Side-chain edits in a minibinder against a Candida Pop8-like protein

The surface covered by the binder was a hydrophobic groove, edged by two β-strands and lined partly by helices, on the ribonucleases P/MRP subunit Pop8-like domain-containing protein from Candida. The 70-residue minibinder laid its single strand in this groove, pairing with both edges, while its two helices rested alongside. All structures and binding effects described here were inferred by computation, and none was measured.

Target sequence: MNNYTNYYLFEQSFPDPSIHQDETKLLEYDNNIDIDMITWKSIILLSLNKLYGLIGESSPFDLLTKIDSKTILIRIHKDDFFKFNNSLMSWTFNLNMYYPIDVGCYVKVINLGEFVGLSI

Starting binder sequence: SNLMTEEEVEEIARKIIEIIKEALEEGFEDDEEEDEDNPPGFTFFIIHIGNGVSDENFRRIIRRLAELLS

A model of the two together, with the target as the first chain:
Amino acid sequence: MNNYTNYYLFEQSFPDPSIHQDETKLLEYDNNIDIDMITWKSIILLSLNKLYGLIGESSPFDLLTKIDSKTILIRIHKDDFFKFNNSLMSWTFNLNMYYPIDVGCYVKVINLGEFVGLSI
Amino acid sequence: SNLMTEEEVEEIARKIIEIIKEALEEGFEDDEEEDEDNPPGFTFFIIHIGNGVSDENFRRIIRRLAELLS
Repeated sequence: MNNYTNYYLFEQSFPDPSIHQDETKLLEYDNNIDIDMITWKSIILLSLNKLYGLIGESSPFDLLTKIDSKTILIRIHKDDFFKFNNSLMSWTFNLNMYYPIDVGCYVKVINLGEFVGLSI
Repeated sequence: SNLMTEEEVEEIARKIIEIIKEALEEGFEDDEEEDEDNPPGFTFFIIHIGNGVSDENFRRIIRRLAELLS
């Protein structure tokens, strides 16, 4: 069974944690915000800290490339899979922490280890 | 915020594969230890914060990536 397809299907375009968000704000986000590398690092570190504290934040990871303005590829140690998956899948925040836009956010995560790890 | 062309989706999916291949050959920069008896294992996450058109482009990239890797 191809679990990657199931992950993709389960990440429905679910409304953000704020059901009352203005459609104009969502279009502004979609069109104008480009999430930079420092912001990505902060998002990941805060998610780790919330679930696992400062010890979680010490887990190494690499920001490999921005795929587009809203998407990034990262690499982690295989043994840390559950730590990162649990942290990121449970993380919600308001984008106003980083940009002047009041949009509630959650992250969508695809793990590629099942695809690529088998070829090594 | 525009829908990617099929060609753009393909190019990105293939670029992701090449970046992953290169990364599998390297250790973490702050980790100088390599153990030949227990080589380092890595896994990769694509993390997306999107809505609307960005979500659709993300889904298309992931679908194509899964097809190329299957």

1. The first variant carried I16M/G50M/D55Y. Binder Ile16 had rested on target Ile67, Gly50 had grazed target Tyr29, Lys70 and Lys108, and Asp55 had formed a salt bridge with that last lysine. With these edits, the complex was predicted to form far less readily. No reliable arrangement emerged, and the starting sequence remained the working design. Crowding at position 50 or loss of the salt bridge may have contributed.

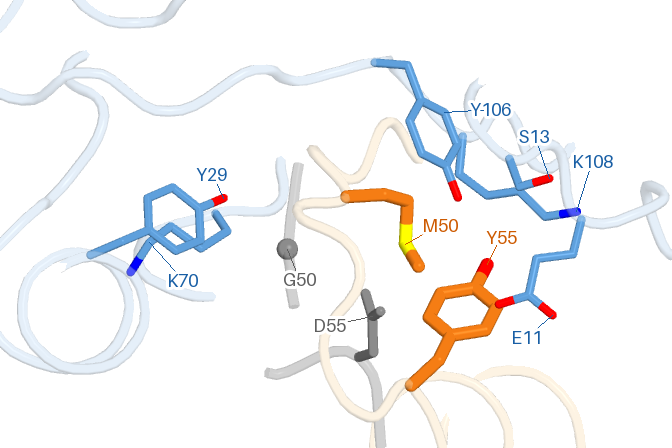
G50M/D55Y near target Tyr29, Lys70 and Lys108, with old side chains gray, new ones orange and target residues blue. Dashes in these pictures mark polar contacts in a single prediction; the text counts only contacts that most of the models share.

2. In I46E/E56D/L69Q, binder Ile46 had touched target Ile67 and Leu112, Leu69 had touched target Phe115, and Glu56 had lacked a steady partner. In the model, this variant seemed to bind far less strongly than the working design. It could not be placed with confidence. Burying a carboxylate among hydrophobic residues was a plausible cause, although I46E was not tried alone.

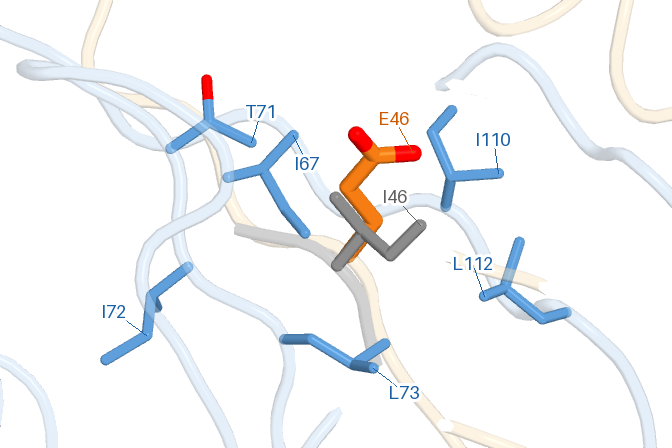
I46E beside target Ile67, Ile110 and Leu112.

3. G27N altered a binder loop glycine whose backbone hydrogen-bonded to target Arg75. The edit was predicted to leave binding about as tight. Asn27 only brushed the arginine, while binder Asp31 gained a hydrogen bond to target His77, perhaps in compensation. The glycine was retained.

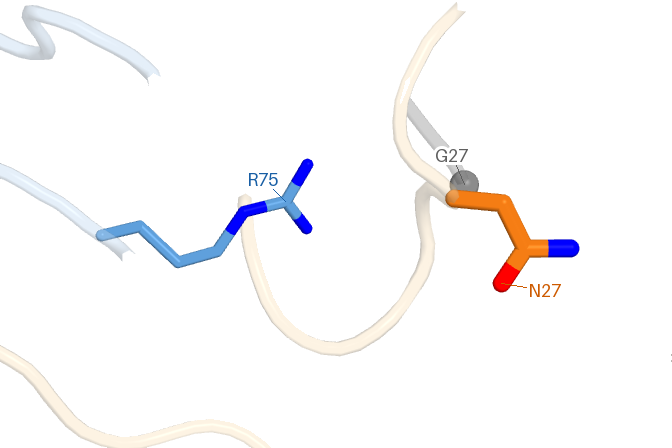
G27N beside target Arg75.

4. A23V/E56A/L65E involved both binder helices. Ala23 had contacted target Leu64 and Arg75, Leu65 had covered target Leu112, and Glu56 had made no lasting contact. The edited complex was expected to form far less readily. Val23 kept the packing but lost a backbone hydrogen bond to target Arg75, and Glu65 scarcely reached target Leu112. Either the branched valine or the charge beside a hydrophobic patch could have been responsible.

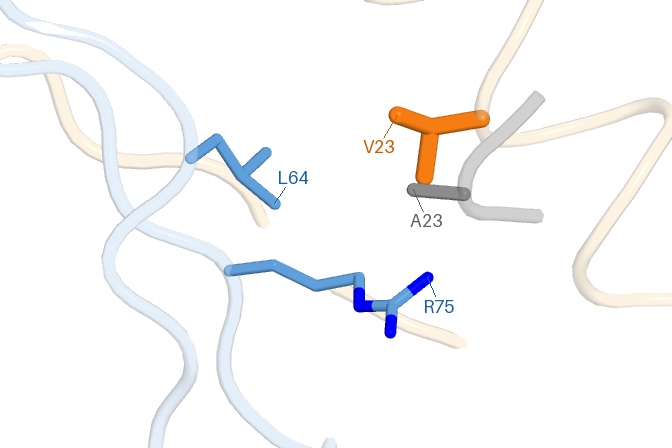
A23V beside target Leu64 and Arg75.

5. I16T put a smaller, polar residue where the binder's first helix met target Ile67. The variant appeared, by prediction, to bind about as strongly as the working design. Thr16 still reached that isoleucine, suggesting that a full-sized hydrophobic side chain was unnecessary. The edit was not kept.

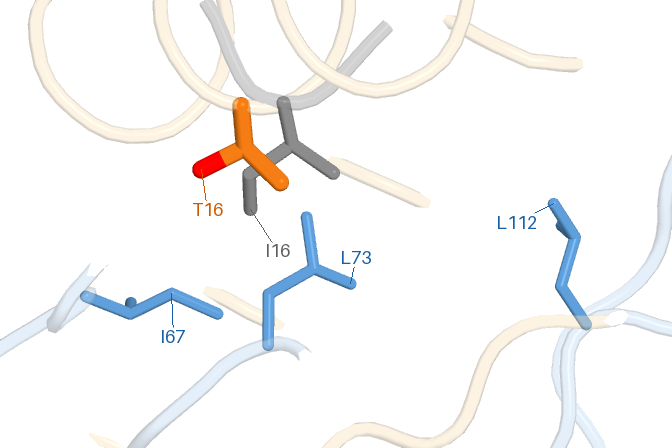
I16T near target Ile67, Leu73 and Leu112.

6. F28N/F44K/F45M replaced three binder phenylalanines. Phe28 had spanned target residues 60–62 and 75–77, Phe44 had lain against target Leu64 and Arg75, and Phe45 had filled a pocket including target Ile74, Phe81, Phe84 and Leu88. The edits probably left binding far weaker, as computed. No dependable complex was found. Lost aromatic packing and a lysine placed near target Arg75 were both reasonable explanations, but could not be separated.

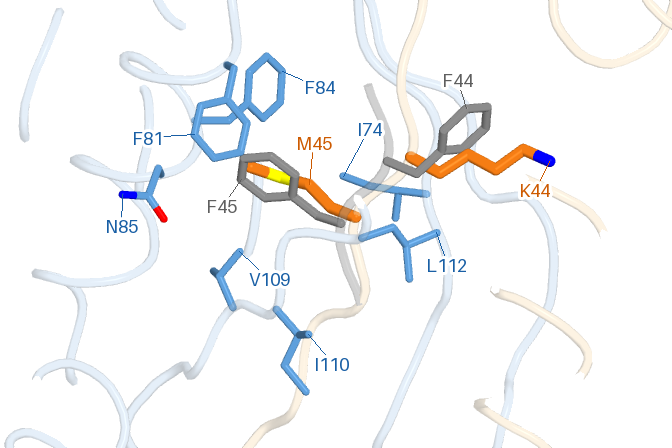
F44K/F45M among target Ile74, Phe81, Phe84 and Leu112.

7. I47L changed a binder strand residue enclosed by target Trp40, Ile44, Ile72, Ile74, Leu88 and Val107. With this edit, the complex was predicted to form more readily. Leu47 preserved those contacts and the backbone pairing with target Ile72, and also reached target Val109. Moving the branch one carbon outward apparently fitted the same volume to the pocket better. This variant became the working design.

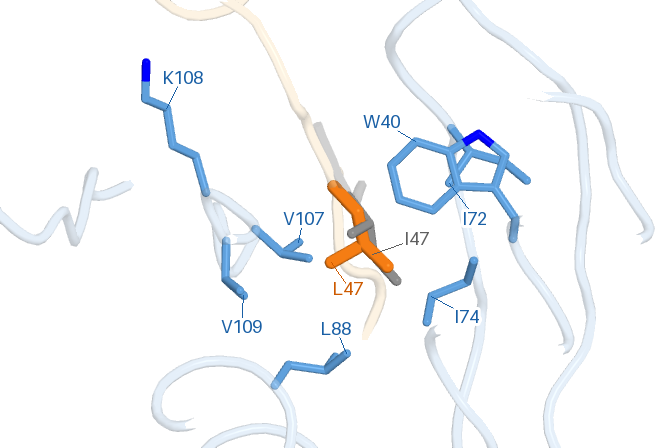
I47L among target Trp40, Ile72, Ile74, Leu88, Val107 and Val109.

8. E26D shortened an acidic binder loop residue whose backbone bonded to target Arg75. Modelled binding seemed about as strong as that of the working design. Asp26 made the same hydrogen bond, which presumably depended little on side-chain length. The glutamate stayed.

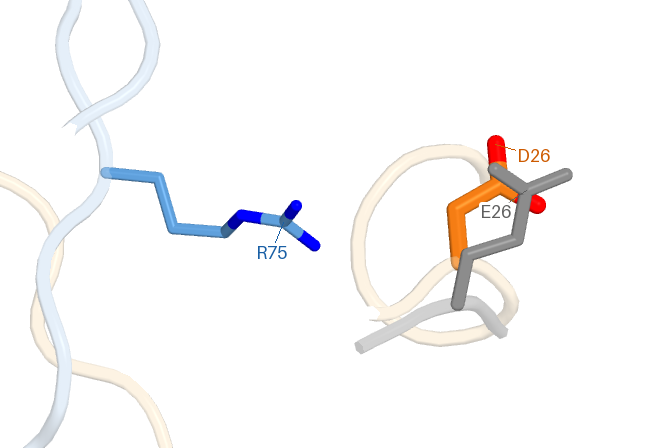
E26D beside target Arg75.

9. In I12T/K15R/G41P, binder Ile12 had grazed target Ile67, Lys15 had lacked a regular partner, and Gly41 had paired with the backbone of target Lys78. Together the edits were predicted to tighten binding. Thr12 remained peripheral, Arg15 hydrogen-bonded to the backbone of target Ile67, and Pro41 added packing against target Lys78 while keeping the pairing. The arginine's reach or a stiffer approach to the strand may have helped, but neither was isolated. All three edits joined I47L in the working design.

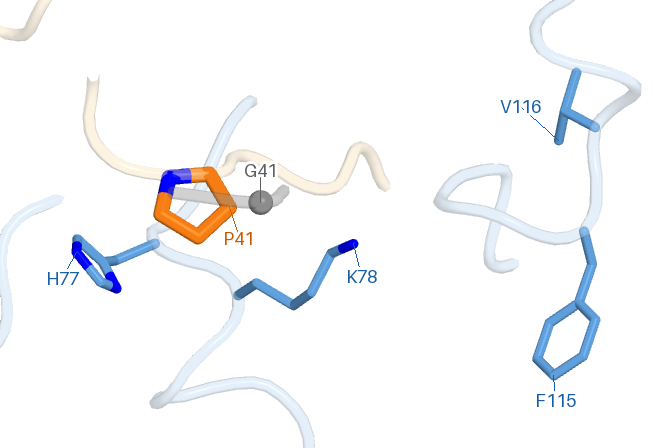
G41P near target His77, Lys78, Phe115 and Val116.

10. F45L removed the binder ring lodged among target Ile74, Phe81, Phe84 and their neighbours. The resulting complex was expected to form about as readily. Leu45 lost target Phe84, Asn85 and Leu88 but held Ile74, Ile76, Phe81, Val109 and Asn111. Partial hydrophobic filling apparently sufficed, though the working design kept phenylalanine.

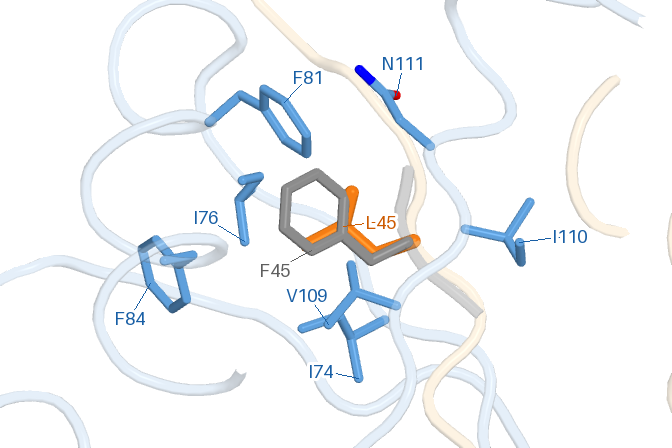
F45L among target Ile74, Ile76, Phe81, Phe84 and Val109.

11. N51D placed a charge on a binder loop residue that had leaned on target Leu26. The variant seemed to match the working design in predicted strength. Asp51 only skimmed target Leu26 and Asp30, so the original contact was probably worth little. The edit was set aside.

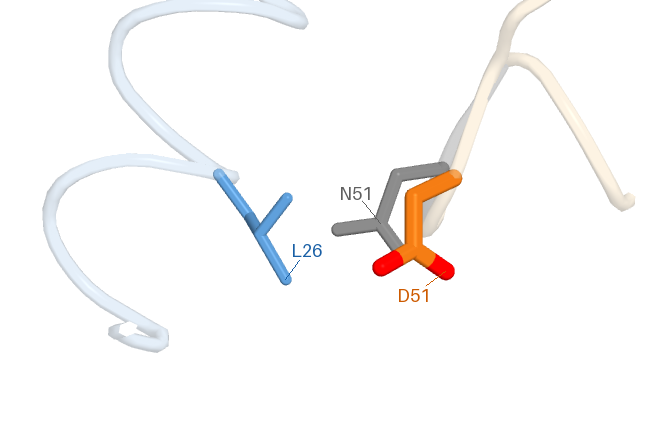
N51D beside target Leu26.

12. V53R lengthened a residue of the binder's second helix that had hardly reached target Asp30. Computed binding was probably just as tight. Arg53 formed a salt bridge with that aspartate and touched target Leu26, but binder Ser1 lost its hydrogen bonds to the same aspartate. One polar attachment may simply have replaced another, and valine was retained.

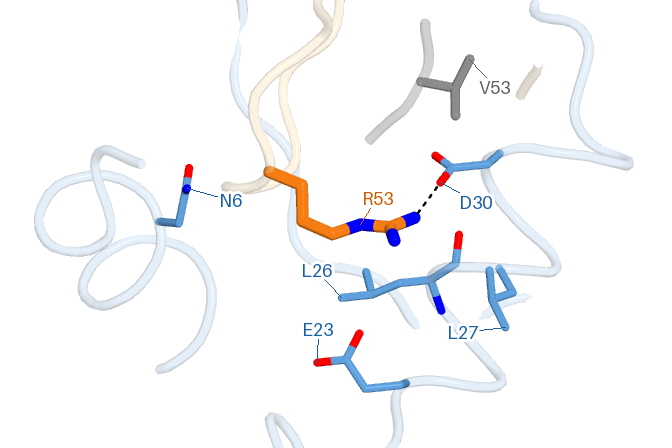
V53R near target Leu26 and Asp30, with the old binder laid onto the new pose.

13. T43A/I46L/V53R combined that arginine with two strand edits. Binder Thr43 had touched target Ile76 and Lys78 and hydrogen-bonded to Asn111 and Gly113, while binder Ile46 had contacted target Ile67 and Leu112. With these edits, the complex was predicted to form less readily. Ala43 lacked both bonds, Leu46 exchanged target Ile67 for Leu73, and Arg53 made no salt bridge. Altered packing along the strand was a possible cause, and the variant was dropped.

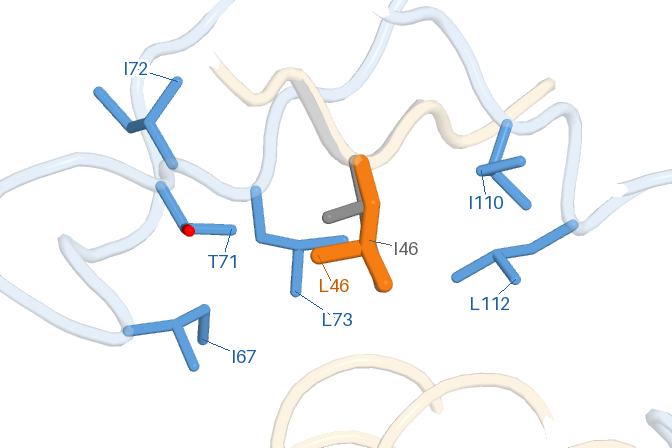
I46L among target Ile67, Leu73, Ile110 and Leu112.

14. In K21R/F42Y/A66F, binder Lys21 had touched target Ile120, Phe42 had rested on target Arg75, and Ala66 had made no steady contact. The modelled variant appeared to bind about as strongly as the working design. Arg21 lost its partner, Tyr42 added target His77, and Phe66 reached target Ile110, Leu112 and Phe115. The gains and the loss may have cancelled, or each mattered little. None of the edits was kept.

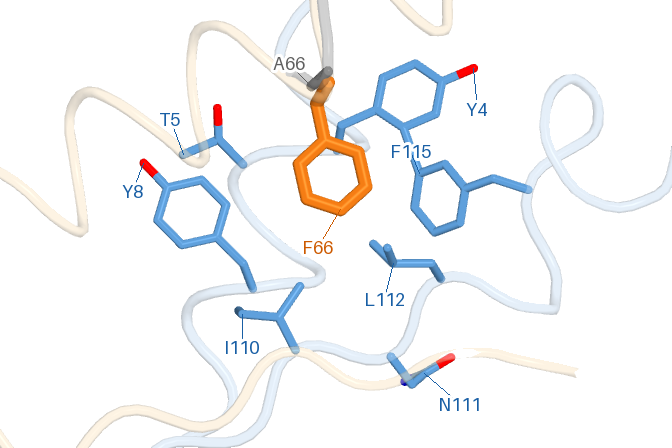
A66F near target Ile110, Leu112 and Phe115.

15. I49V trimmed the binder residue just beyond the strand, which had sat among target Ile35, Trp40, Phe93, Cys105 and Val107. The edit was expected to leave binding about as tight. Val49 touched target Trp40, Lys70 and Val107 and preserved the backbone bonds to target Tyr29 and Lys70, which perhaps provided enough anchorage. Isoleucine remained in place.

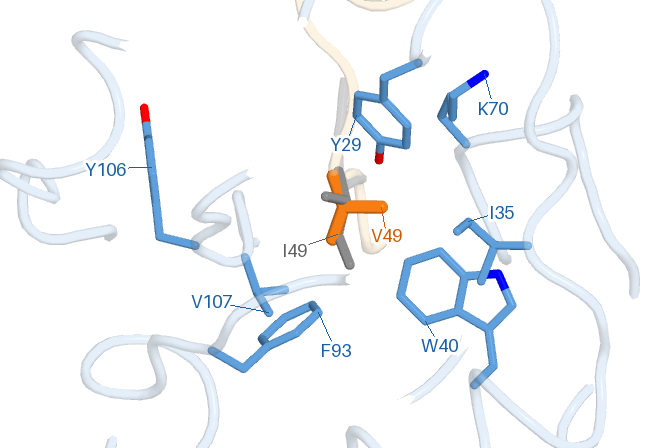
I49V among target Tyr29, Ile35, Trp40, Lys70, Phe93 and Val107.

16. T43A, now alone, removed the binder hydroxyl near target Asn111 and Gly113. The complex was predicted to form about as readily. Ala43 lost the bonds to both but kept its backbone pairing with target Ile76 and its packing on Ile76 and Lys78, so the hydroxyl seemed dispensable. Because T43A and V53R were each tolerated alone, the decline in variant 13 pointed to I46L or to the combination. The working design was unchanged.

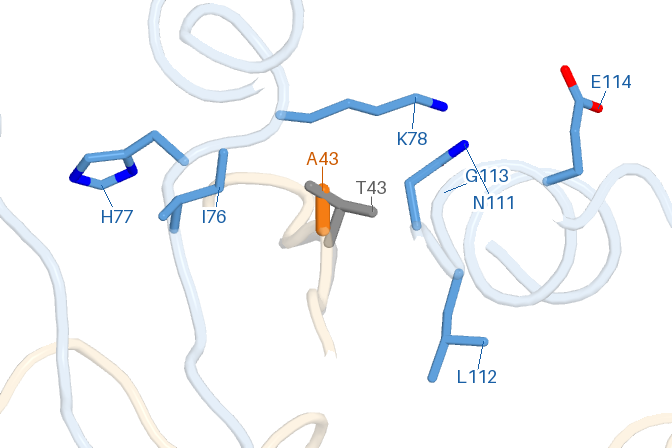
T43A near target Ile76, Lys78, Asn111 and Gly113.

17. A66S added a hydroxyl to a binder helix residue with no consistent target partner. This variant seemed, in the computation, to bind about as strongly as the working design. The backbone of Ser66 hydrogen-bonded to target Tyr7, but such a bond may gain little over one to water. The edit was not adopted.

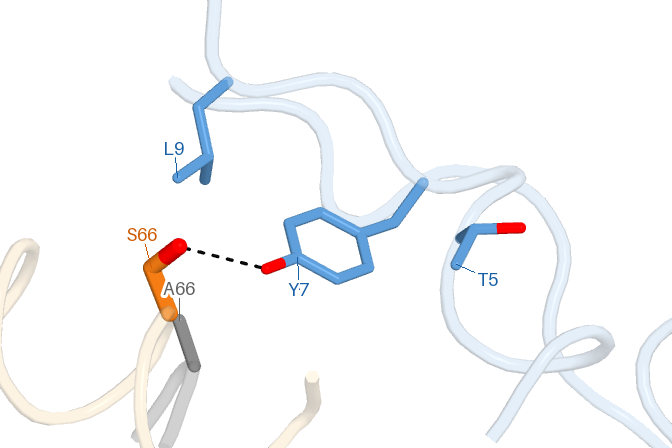
A66S near target Thr5, Tyr7 and Leu9.

18. F42V replaced the ring at the start of the binder strand, which had lain against target Arg75. By prediction, it probably left binding just as tight. Val42 still touched the arginine, suggesting that this contact needed no aromatic ring. Phenylalanine was nevertheless retained.

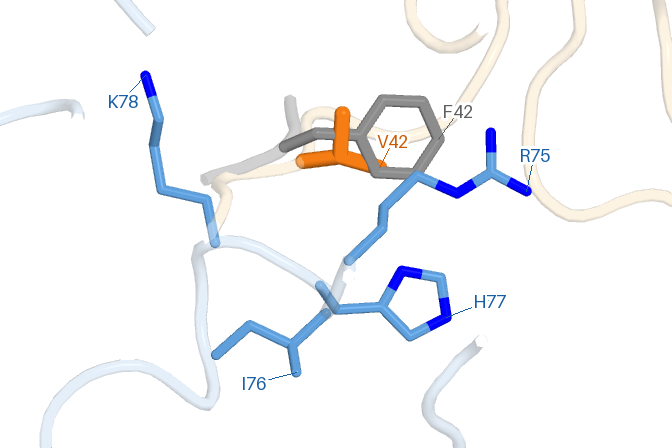
F42V beside target Arg75, Ile76, His77 and Lys78.

19. In F42D/H48F/S54R, binder Phe42 had contacted target Arg75, His48 had hydrogen-bonded to target Lys70, Thr71 and Lys108, and Ser54 had bonded to target Asp30. With these edits, the complex was predicted to form far less readily. The binder shifted: Phe48 paired with target Ile110 instead of Lys108, Asp42 paired with target Gly117, and Arg54 had no steady partner. Losing polar anchors may have let the strand slip out of register, although no single edit could be blamed.

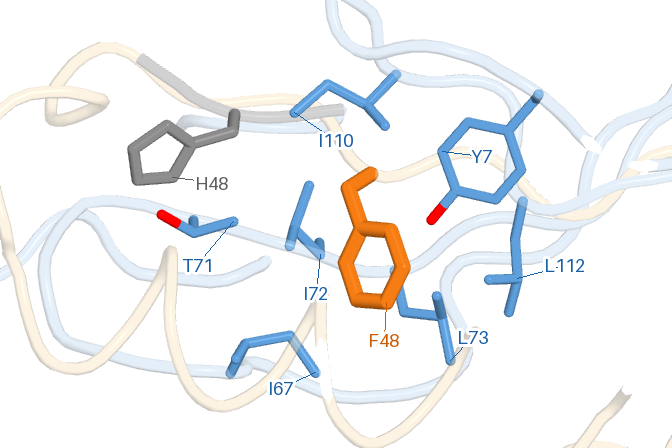
H48F near target Ile67, Thr71, Leu73, Ile110 and Leu112, with the old binder laid onto the new pose.

The best design overall was variant 9, carrying I12T/K15R/G41P/I47L. It was predicted to bind more strongly than the starting design, and its interface was modelled with confidence.

Final binder sequence: SNLMTEEEVEETARRIIEIIKEALEEGFEDDEEEDEDNPPPFTFFILHIGNGVSDENFRRIIRRLAELLS

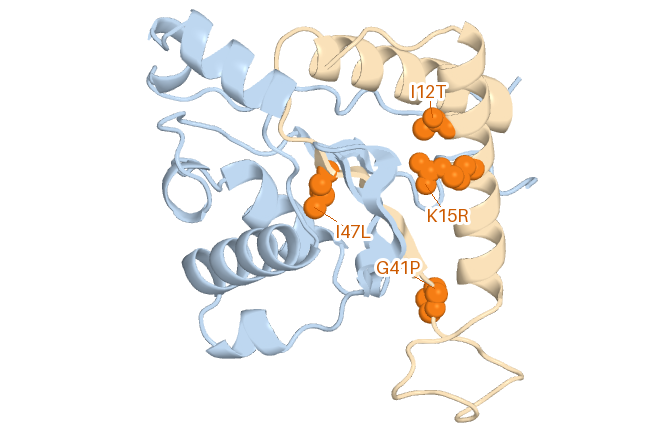
The whole final complex, with the target pale blue, the binder pale orange and the side chains of I12T/K15R/G41P/I47L as orange spheres.

The predictions favored a binder whose residues 41–49 paired with both edges of the groove and pointed hydrophobic side chains into it at positions 45, 47 and 49. Leucine was preferred to isoleucine at 47, whereas 45 accepted phenylalanine or leucine and 49 accepted isoleucine or valine. Pro41 and Arg15 were favored as a set with Thr12. Positions 42 and 43 tolerated smaller uncharged residues, and new polar contacts from 53 or 66 brought no predicted gain.

The predictions also favored keeping binder Phe28, Phe44, Ile46 and Leu65 for packing, small residues at 23 and 50, and the polar contacts of His48, Ser54 and Asp55, although this evidence came only from combined edits. The clearest pattern to avoid was a charge in place of a hydrophobic contact: every variant that introduced one at binder position 42, 44, 46 or 65 was predicted to bind far more weakly.